A phenylalanine on a helix, flanked by small hydrophobic side chains and several glutamates, marks this site on the target, ATP synthase subunit delta from Negativicutes. The binder was a 68-residue minibinder. All structures and binding outcomes here came from a prediction model, and none was measured in an experiment.

Target sequence: MLNLQLARKYSKAIFEIAQEEKKLEAYGKELETVRKELFNSDEVRSFFRNPQVQPEAKKELLKKCFKGELSDMVYHFLLLLVDKRRIGIFEAIEEDFRALSNQAQGIVIADVTTARGIGGAQQAKLAEKLASVTGKKVKLRLHENKDIIGGVVVKIGDKRIDGSVTGRLENLKRELLGSQ

Starting binder: SKRPLKILILAYLIQLKQIMKQFGGSDEEFLKEFRKVERYVEDGNYEEALRAVKKLLRIVRKRKFKNQ

The predicted pose of the binder on its target:
């Protein structure tokens, strides 16, 4: 909770710049790349969160990893976070930026749970159908739960659509189209 | 992809530099091994680099312990 409030200060600042420059998607992809490359590793995450590691050392790693690869805005934003001792909450900052950016672009996230992965063609068809029903752009976030039996569960905001039984894919389609 | 391993090795090297700066210098063994790790990284030999950086950590920790 405290980290989210603090993260919002920084995410909103970079979001407003990205929106003014019409670079929400570009900066969003850069921030996501940083999160994945630095904060998916426990050891590298610990490097940035360790107060015994000096700011100069943290900036050196950022330079070696990202200088010349990120836009100047995002790169200097990272350096600012080190100077303000906020780089350790970067994951929350990126998450909040993503939420702000999606909202501004009219993008909704559909959480899709399946027993097995679904193929790219099925993913595209589902995203298209959900976009038709919602009237918004839809991005899928995929999950596997082997405890469901051959079906699919779709959640958009507070709405949940349960197609977890064999043959219920047809009912799910009907319900989505009927919700228009 | 070898990028996550490269980043980890760089983080270790940077930490090692910081620690050795605290002790006011480095012996020839440390410098030789440190340059070896840097060469491995430049050559894309990340598995060798990781092994070499772990050896350096052991050397630095042993020296720090004896100086206490």
């Amino acid at each position: 909770m405290l980290n989210l409030q603090l993260a919002r200060k920084y995410s909103k600042a970079i979001f407003e710049i990205a929106q003014e420059e019409k670079k929400l998607e570009a900066y969003g992809k850069e921030l996501e790349t940083v999160r994945k490359e630095l904060f998916n590793s426990d050891e590298v995450r610990s490097f940035f969160r360790n107060p015994q590691v000096q700011p100069e050392a943290k900036k050196e790693l950022l330079k070696k990893c990202f200088k010349g690869e990120l836009s100047d805005m995002v790169y200097h934003f990272l350096l600012l976070l080190v100077d303000k001792r906020r780089i350790g909450i970067f994951e929350a900052i990126e998450e909040d930026f993503r939420a702000l950016s999606n909202q501004a672009q009219g993008i909704v996230i559909a959480d899709v749970t399946t027993a097995r992965g679904i193929g790219g063609a099925q993913q595209a068809k589902l995203a298209e159908k959900l976009a038709s029903v919602t009237g918004k752009k839809v991005k899928l976030r995929l999950h596997e739960n082997k405890d469901i039996i051959g079906g699919v569960v779709v959640k958009i905001g507070d709405k949940r659509i349960d197609g977890s039984v064999t043959g219920r894919l047809e009912n799910l389609k009907r319900e989505l189209l009927g919700s228009q | 992809s070898k990028r996550p391993l490269k980043i980890l090795i760089l983080a270790y090297l940077i930490q090692l530099k910081q620690i050795m700066k605290q002790f006011g210098g480095s012996d020839e063994e440390f410098l030789k091994e440190f340059r070896k790790v840097e060469r491995y990284v430049e050559d894309g030999n990340y598995e060798e680099a990781l092994r070499a950086v772990k050896k350096l950590l052991r050397i630095v920790r042993k020296r720090k312990f004896k100086n206490q």

The binder began with its first helix lying across the site. Its I7 sat against target L38, V44 and C65, while its A11, I14 and Q15 gathered around that phenylalanine, F47. Binder R3 and K17 formed salt bridges with target glutamates, and binder Q18 reached a target loop. Each trial was built on the best design so far and compared with it.

## Trial 1: positions 3, 7 and 14

R3→L, I7→Y and I14→N together gave a large predicted loss. R3 had formed salt bridges with target E37 and E69, which leucine cannot do, and both isoleucines had rested on largely hydrophobic surface. The model could not place the variant reliably, and the lost charge, added bulk or added polarity could each have been responsible.

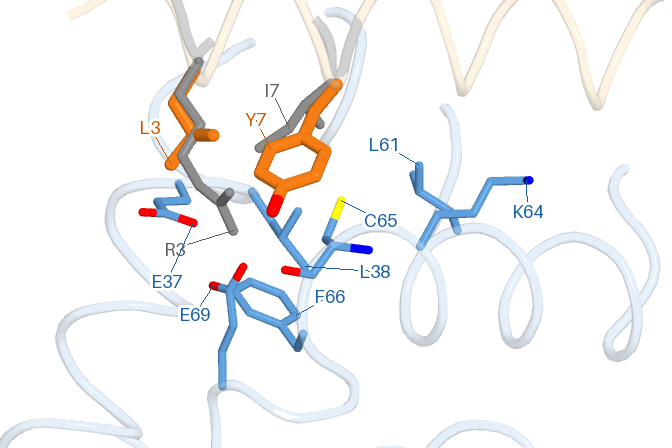
I7→Y and R3→L overlaid on the earlier pose near target E37, L38, C65 and E69, with old side chains gray, new ones orange and target residues blue. These views use one predicted model apiece and draw its polar contacts as dashes; the text counts only contacts that most of the models share.

## Trial 2: positions 10, 11 and 15

L10→T, A11→G and Q15→R left predicted binding about the same and were not kept. T10 added target L61 and C65 to the existing K64 contact, and R15 reached target V53 as well as F47, but G11 only grazed F47 and L61. Binder K17 lost its salt bridge, and R3 and Q18 each lost a hydrogen bond. Gains and losses may have cancelled.

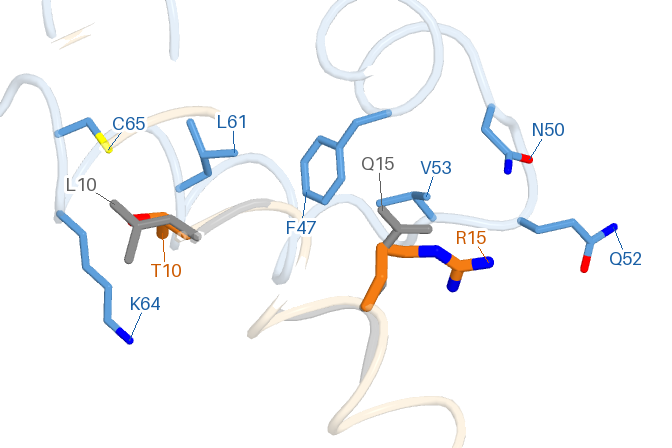
L10→T and Q15→R with target F47, V53, L61, K64 and C65.

## Trial 3: positions 11, 17 and 18

With A11→Y, K17→D and Q18→S, the design was far less likely to bind, by the model. No dependable pose emerged. Tyrosine may have crowded target F47, aspartate put a negative charge where lysine had paired with target E60, and serine was probably too short for glutamine's hydrogen bonds to the backbone of target Q52 and Q54.

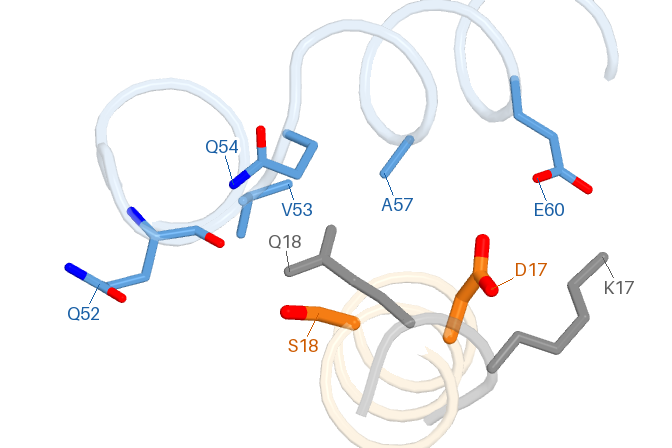
K17→D and Q18→S superimposed on the earlier pose, near target Q52, Q54 and E60.

## Trial 4: positions 16, 17 and 24

L16→I, K17→R and G24→L were strongly disfavored by the calculation. Binder L16 and G24 had made no lasting target contact, and arginine kept the charge that had paired with target E60, so the contacts offered little explanation. The variant's placement was uncertain. Replacing a loop glycine might have strained the binder's own fold.

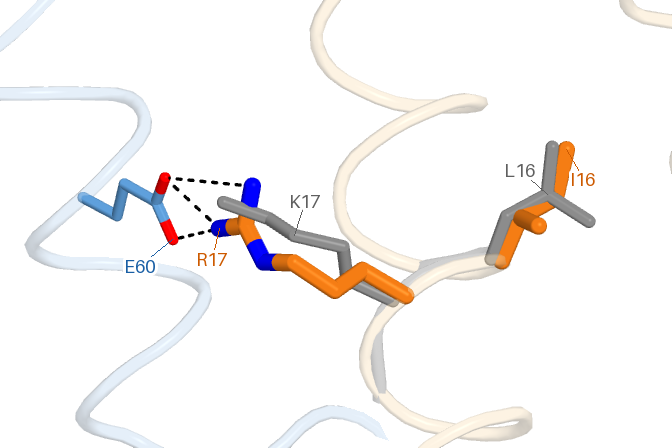
K17→R and L16→I, shown with target E60.

## Trial 5: positions 3, 11 and 15

R3→S, A11→G and Q15→D were expected to hurt badly. Serine gave up the arginine's salt bridges, glycine removed a methyl group from beside target F47, and aspartate brought a charge next to that ring. The model settled on no pose. A11→G had been part of a neutral set in trial 2, which cast more suspicion on its companions.

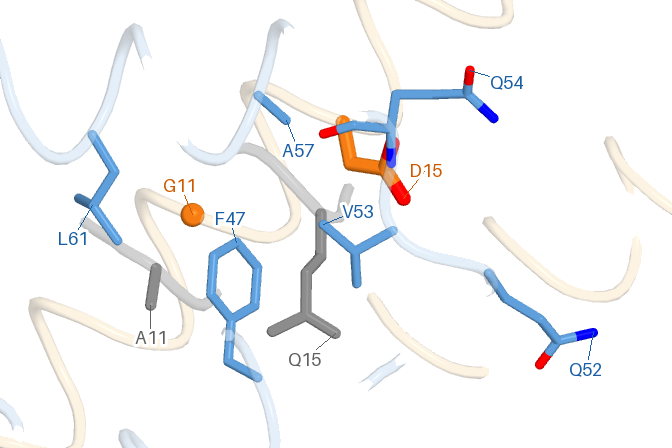
Q15→D and A11→G near target F47, V53 and L61.

## Trial 6: position 7

I7→V alone was computed to be unfavorable. Valine kept the contacts with target L38, V44 and C65 and added L61, but farther along the helix, binder Q18 lost its hydrogen bond and packing with target Q54. A side chain one carbon smaller may have let the helix settle differently, at the expense of its other end.

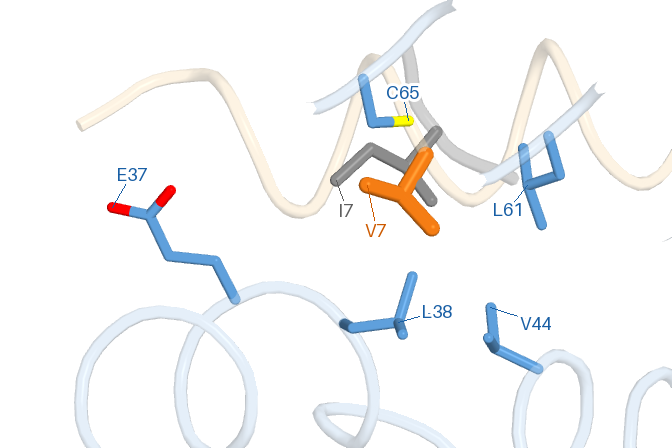
I7→V among target L38, V44, L61 and C65.

## Trial 7: positions 11, 14 and 15

A large predicted loss followed A11→F, I14→Y and Q15→I. All three original residues had touched target F47, and I14 had also met A57, E60 and L61. The variant could not be positioned with confidence. Two new aromatic rings were plausibly more than the space around F47 could hold.

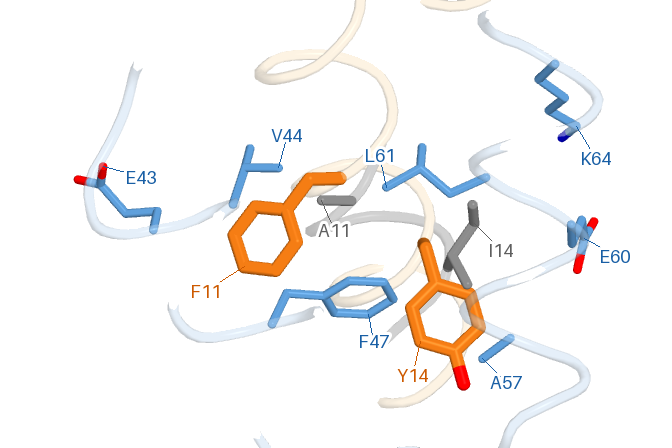
I14→Y and A11→F with target F47, A57, E60 and L61.

## Trial 8: positions 10, 17 and 18

The calculation heavily disfavored L10→A, K17→Y and Q18→L. Alanine shortened the side chain that had leaned on target K64, tyrosine could not form a salt bridge with target E60, and leucine had no amide to offer the target loop's backbone. With no trustworthy pose, the three effects could not be separated.

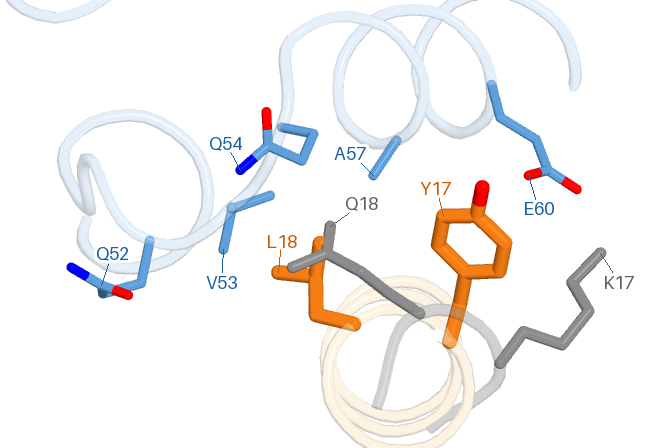
Q18→L and K17→Y placed on the earlier pose, beside target Q52, Q54 and E60.

## Trial 9: position 17

K17→Y by itself made the design much less likely to bind, by the model, so this edit could have accounted for trial 8. The pose was again unresolved. Losing the salt bridge to target E60 was probably not the whole reason, since trial 2 had shed it without a net cost. The rigid ring may also have fitted poorly.

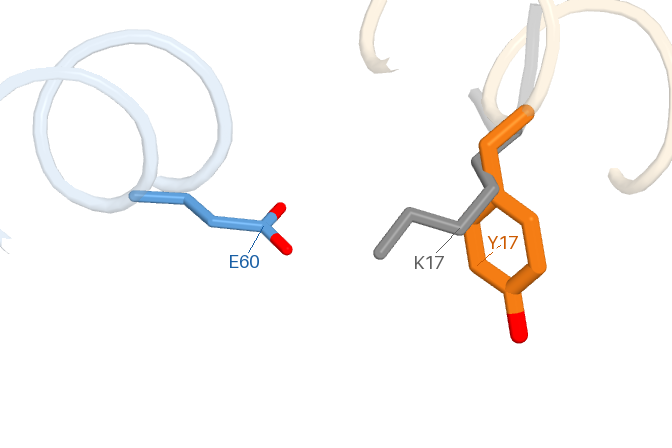
K17→Y next to target E60.

## Trial 10: positions 7, 14 and 15

I7→Y, I14→L and Q15→N were computed to be highly unfavorable. Y7 touched target E37 and lost V44, L14 lost target A57, and N15 stayed against target F47. Binder R3's hydrogen bond to the backbone of target C65 disappeared, as did K17's salt bridge. Tyrosine may have been too large for the hollow that isoleucine had filled, though it was not tested alone.

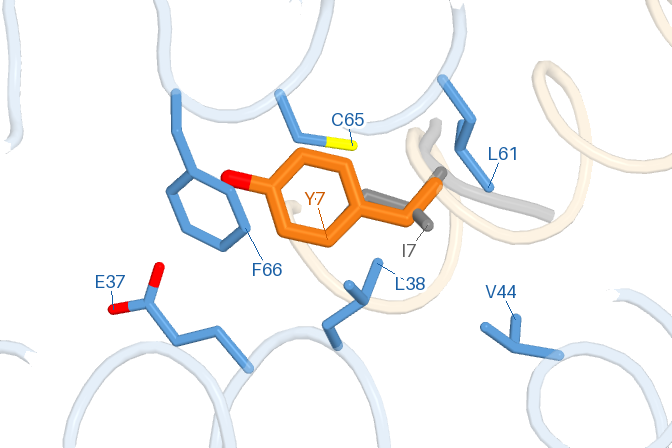
I7→Y with target E37, L38, V44 and C65.

## Trial 11: positions 3, 12 and 15

R3→D, Y12→N and Q15→I produced a steep predicted loss. D3 held no contact with the target, as might be expected of an acid near target E37 and E69, and binder K2 took over contacts with E37 and C65. N12 lost tyrosine's faint touch on target E43, while I15 remained on F47. Charge reversal was a plausible cause, but not an isolated one.

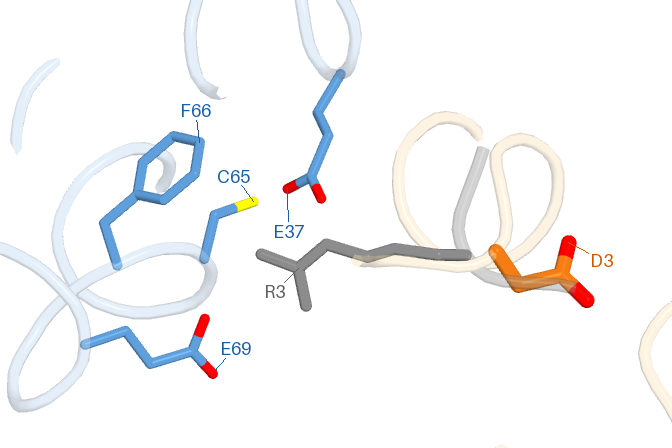
R3→D near target E37, C65, F66 and E69.

## Trial 12: position 15

Q15→I alone made no real difference to the prediction and was not kept. Isoleucine preserved the contact with target F47 and added V53, so extra hydrophobic contact here brought no evident benefit. This suggested that the losses in trials 7 and 11 came mainly from the other edits.

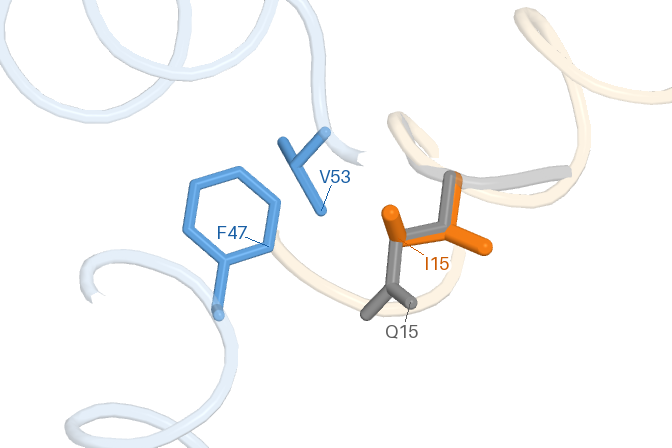
Q15→I beside target F47 and V53.

## Trial 13: position 8

L8→M was computed to be roughly neutral and was set aside. Methionine lay against target E43 as leucine had, and binder I7 picked up a contact with target L61. One unbranched hydrophobic side chain seemed to serve about as well as the original branched one.

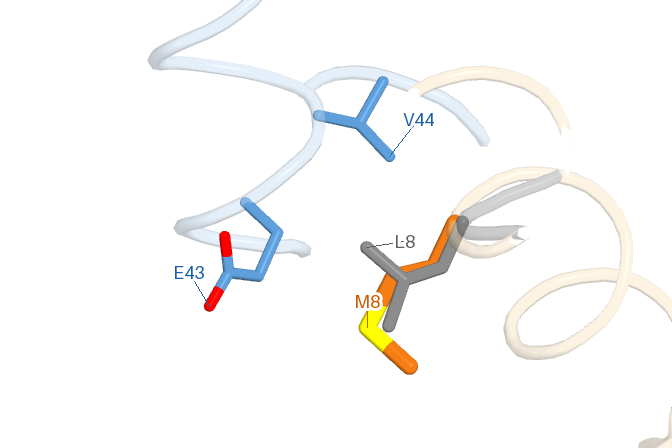
L8→M with target E43 and V44.

## Trial 14: position 8

L8→I gave a predicted gain and became the best design so far. Isoleucine kept target E43 and also touched S41. Binder I7 again reached target L61, but that had happened with methionine too, without benefit. The likelier explanation was shape: isoleucine branches close to the backbone and may have fitted this edge of the site more snugly.

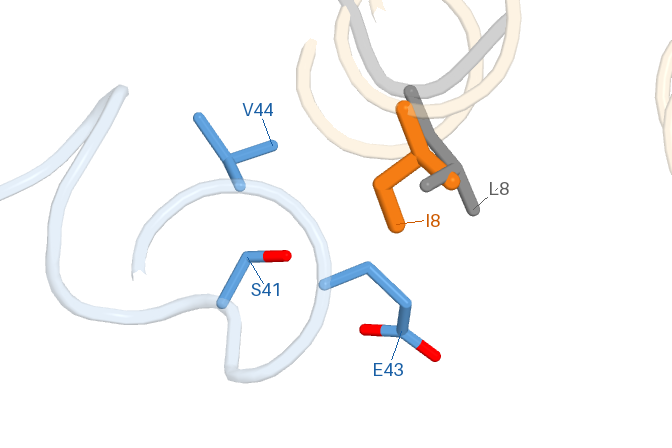
L8→I beside target S41, E43 and V44.

## Trial 15: positions 10, 11 and 18

Added to the I8 design, L10→E, A11→R and Q18→N were expected to hurt severely. The model found no convincing arrangement. Glutamate and arginine introduced charges where nonpolar side chains had met target K64 and F47, and arginine was much larger than alanine. Asparagine kept Q18's amide but may have been too short to reach the target loop.

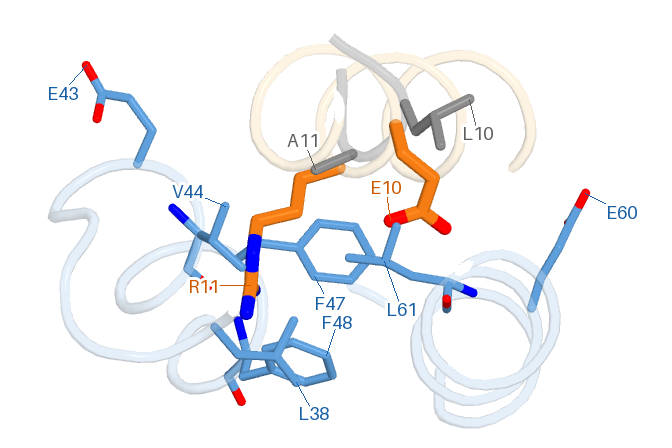
L10→E and A11→R overlaid on the earlier pose, near target F47, E60 and L61.

## Trial 16: positions 14, 22 and 52

I14→G, Q22→E and A52→L were favored by the calculation, and all three were carried forward with I8. G14 gave up isoleucine's contacts except for a light touch on target A57. E22 newly brushed target Q54, while L52, in the binder's third helix, stayed clear of the target.

Binder L10 gained target L61 as I7 lost it, and K17 left its salt bridge to sit near the like-charged target K64. These contacts did not explain the gain. Glycine might have let the helix sit closer, or leucine might have steadied the binder's fold, but no edit could be credited individually.

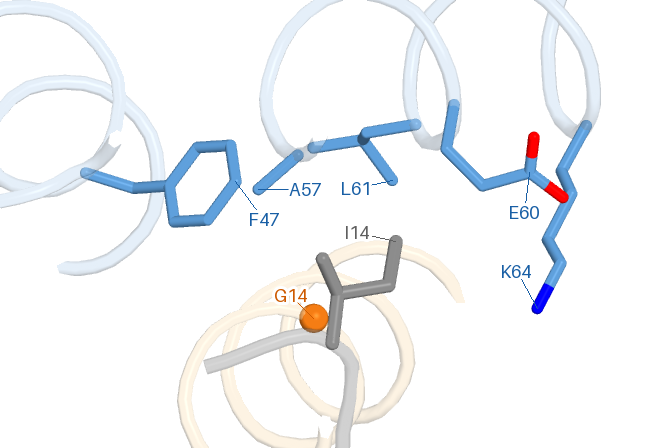
I14→G with target F47, A57, E60 and L61.

## Trial 17: position 17

In this new background, K17→Y was a predicted loss, though smaller than in trial 9. It removed the like-charge pairing with target K64, but tyrosine found no stable contact of its own. With no salt bridge left to lose, the result suggested that lysine suited the position for another reason, perhaps its flexibility or its effect on the helix.

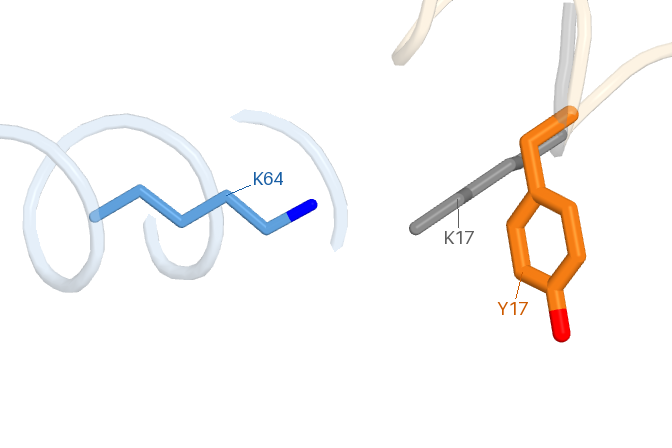
K17→Y near target K64.

## Trial 18: position 12

Y12→N left the design far less likely to bind, by the model. Both residues only skimmed target E43, yet binder I8 lost its contact with E43 and R3 lost its hydrogen bond to target C65. Tyrosine may have supported the binder's fold or the seating of its helix, which asparagine, a poor helix former, could not. The edit may also have contributed to the loss in trial 11.

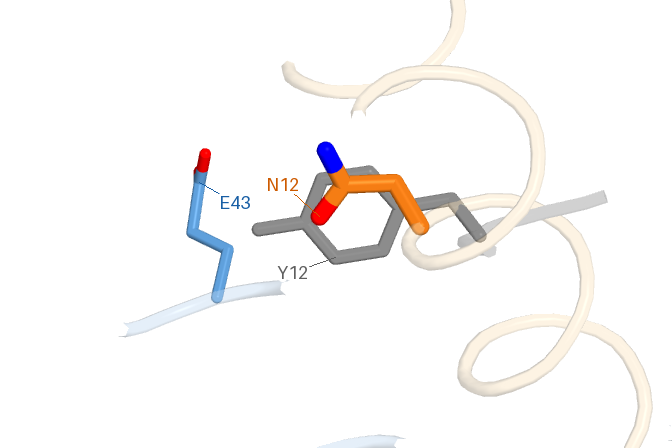
Y12→N beside target E43.

## The resulting design

The best design overall came from trial 16 and carried L8→I, I14→G, Q22→E and A52→L. It was more likely to bind than the start, by the model, and its interface was predicted with confidence.

Final binder: SKRPLKIIILAYLGQLKQIMKEFGGSDEEFLKEFRKVERYVEDGNYEEALRLVKKLLRIVRKRKFKNQ

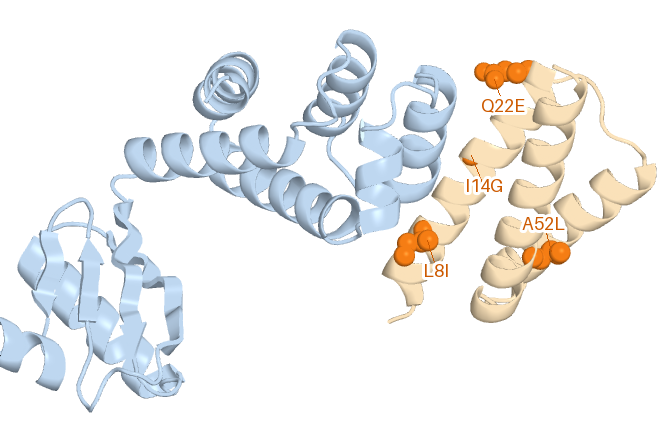
The final complex, with the target pale blue, the binder pale orange and the side chains that differ from the start as orange spheres.

## What the target wants

The predictions favor a helix with compact hydrophobic side chains in the middle of its binding face. Isoleucine at binder position 7, against target V44 and C65, was preferred to valine. Isoleucine at 8, against target E43, was preferred to leucine, while methionine offered no gain. L10 covered target L61 and K64, and the small A11 met F47. Position 15, also on F47, accepted glutamine or isoleucine. Position 14 did not need a large side chain, at least alongside E22 and L52.

At the ends of that face, the favored designs kept R3 for target E37 and E69, and Q18 for the backbone of target Q52 and Q54. Neither was edited alone, so their importance is inferred.

The predictions argue most directly against tyrosine at 17 and asparagine at 12, even though Y12 hardly met the target. Less certainly, because the evidence came from combined edits, they disfavor bulky side chains at 7, 11 and 14, loss of the positive charge at 3, and replacement of Q18.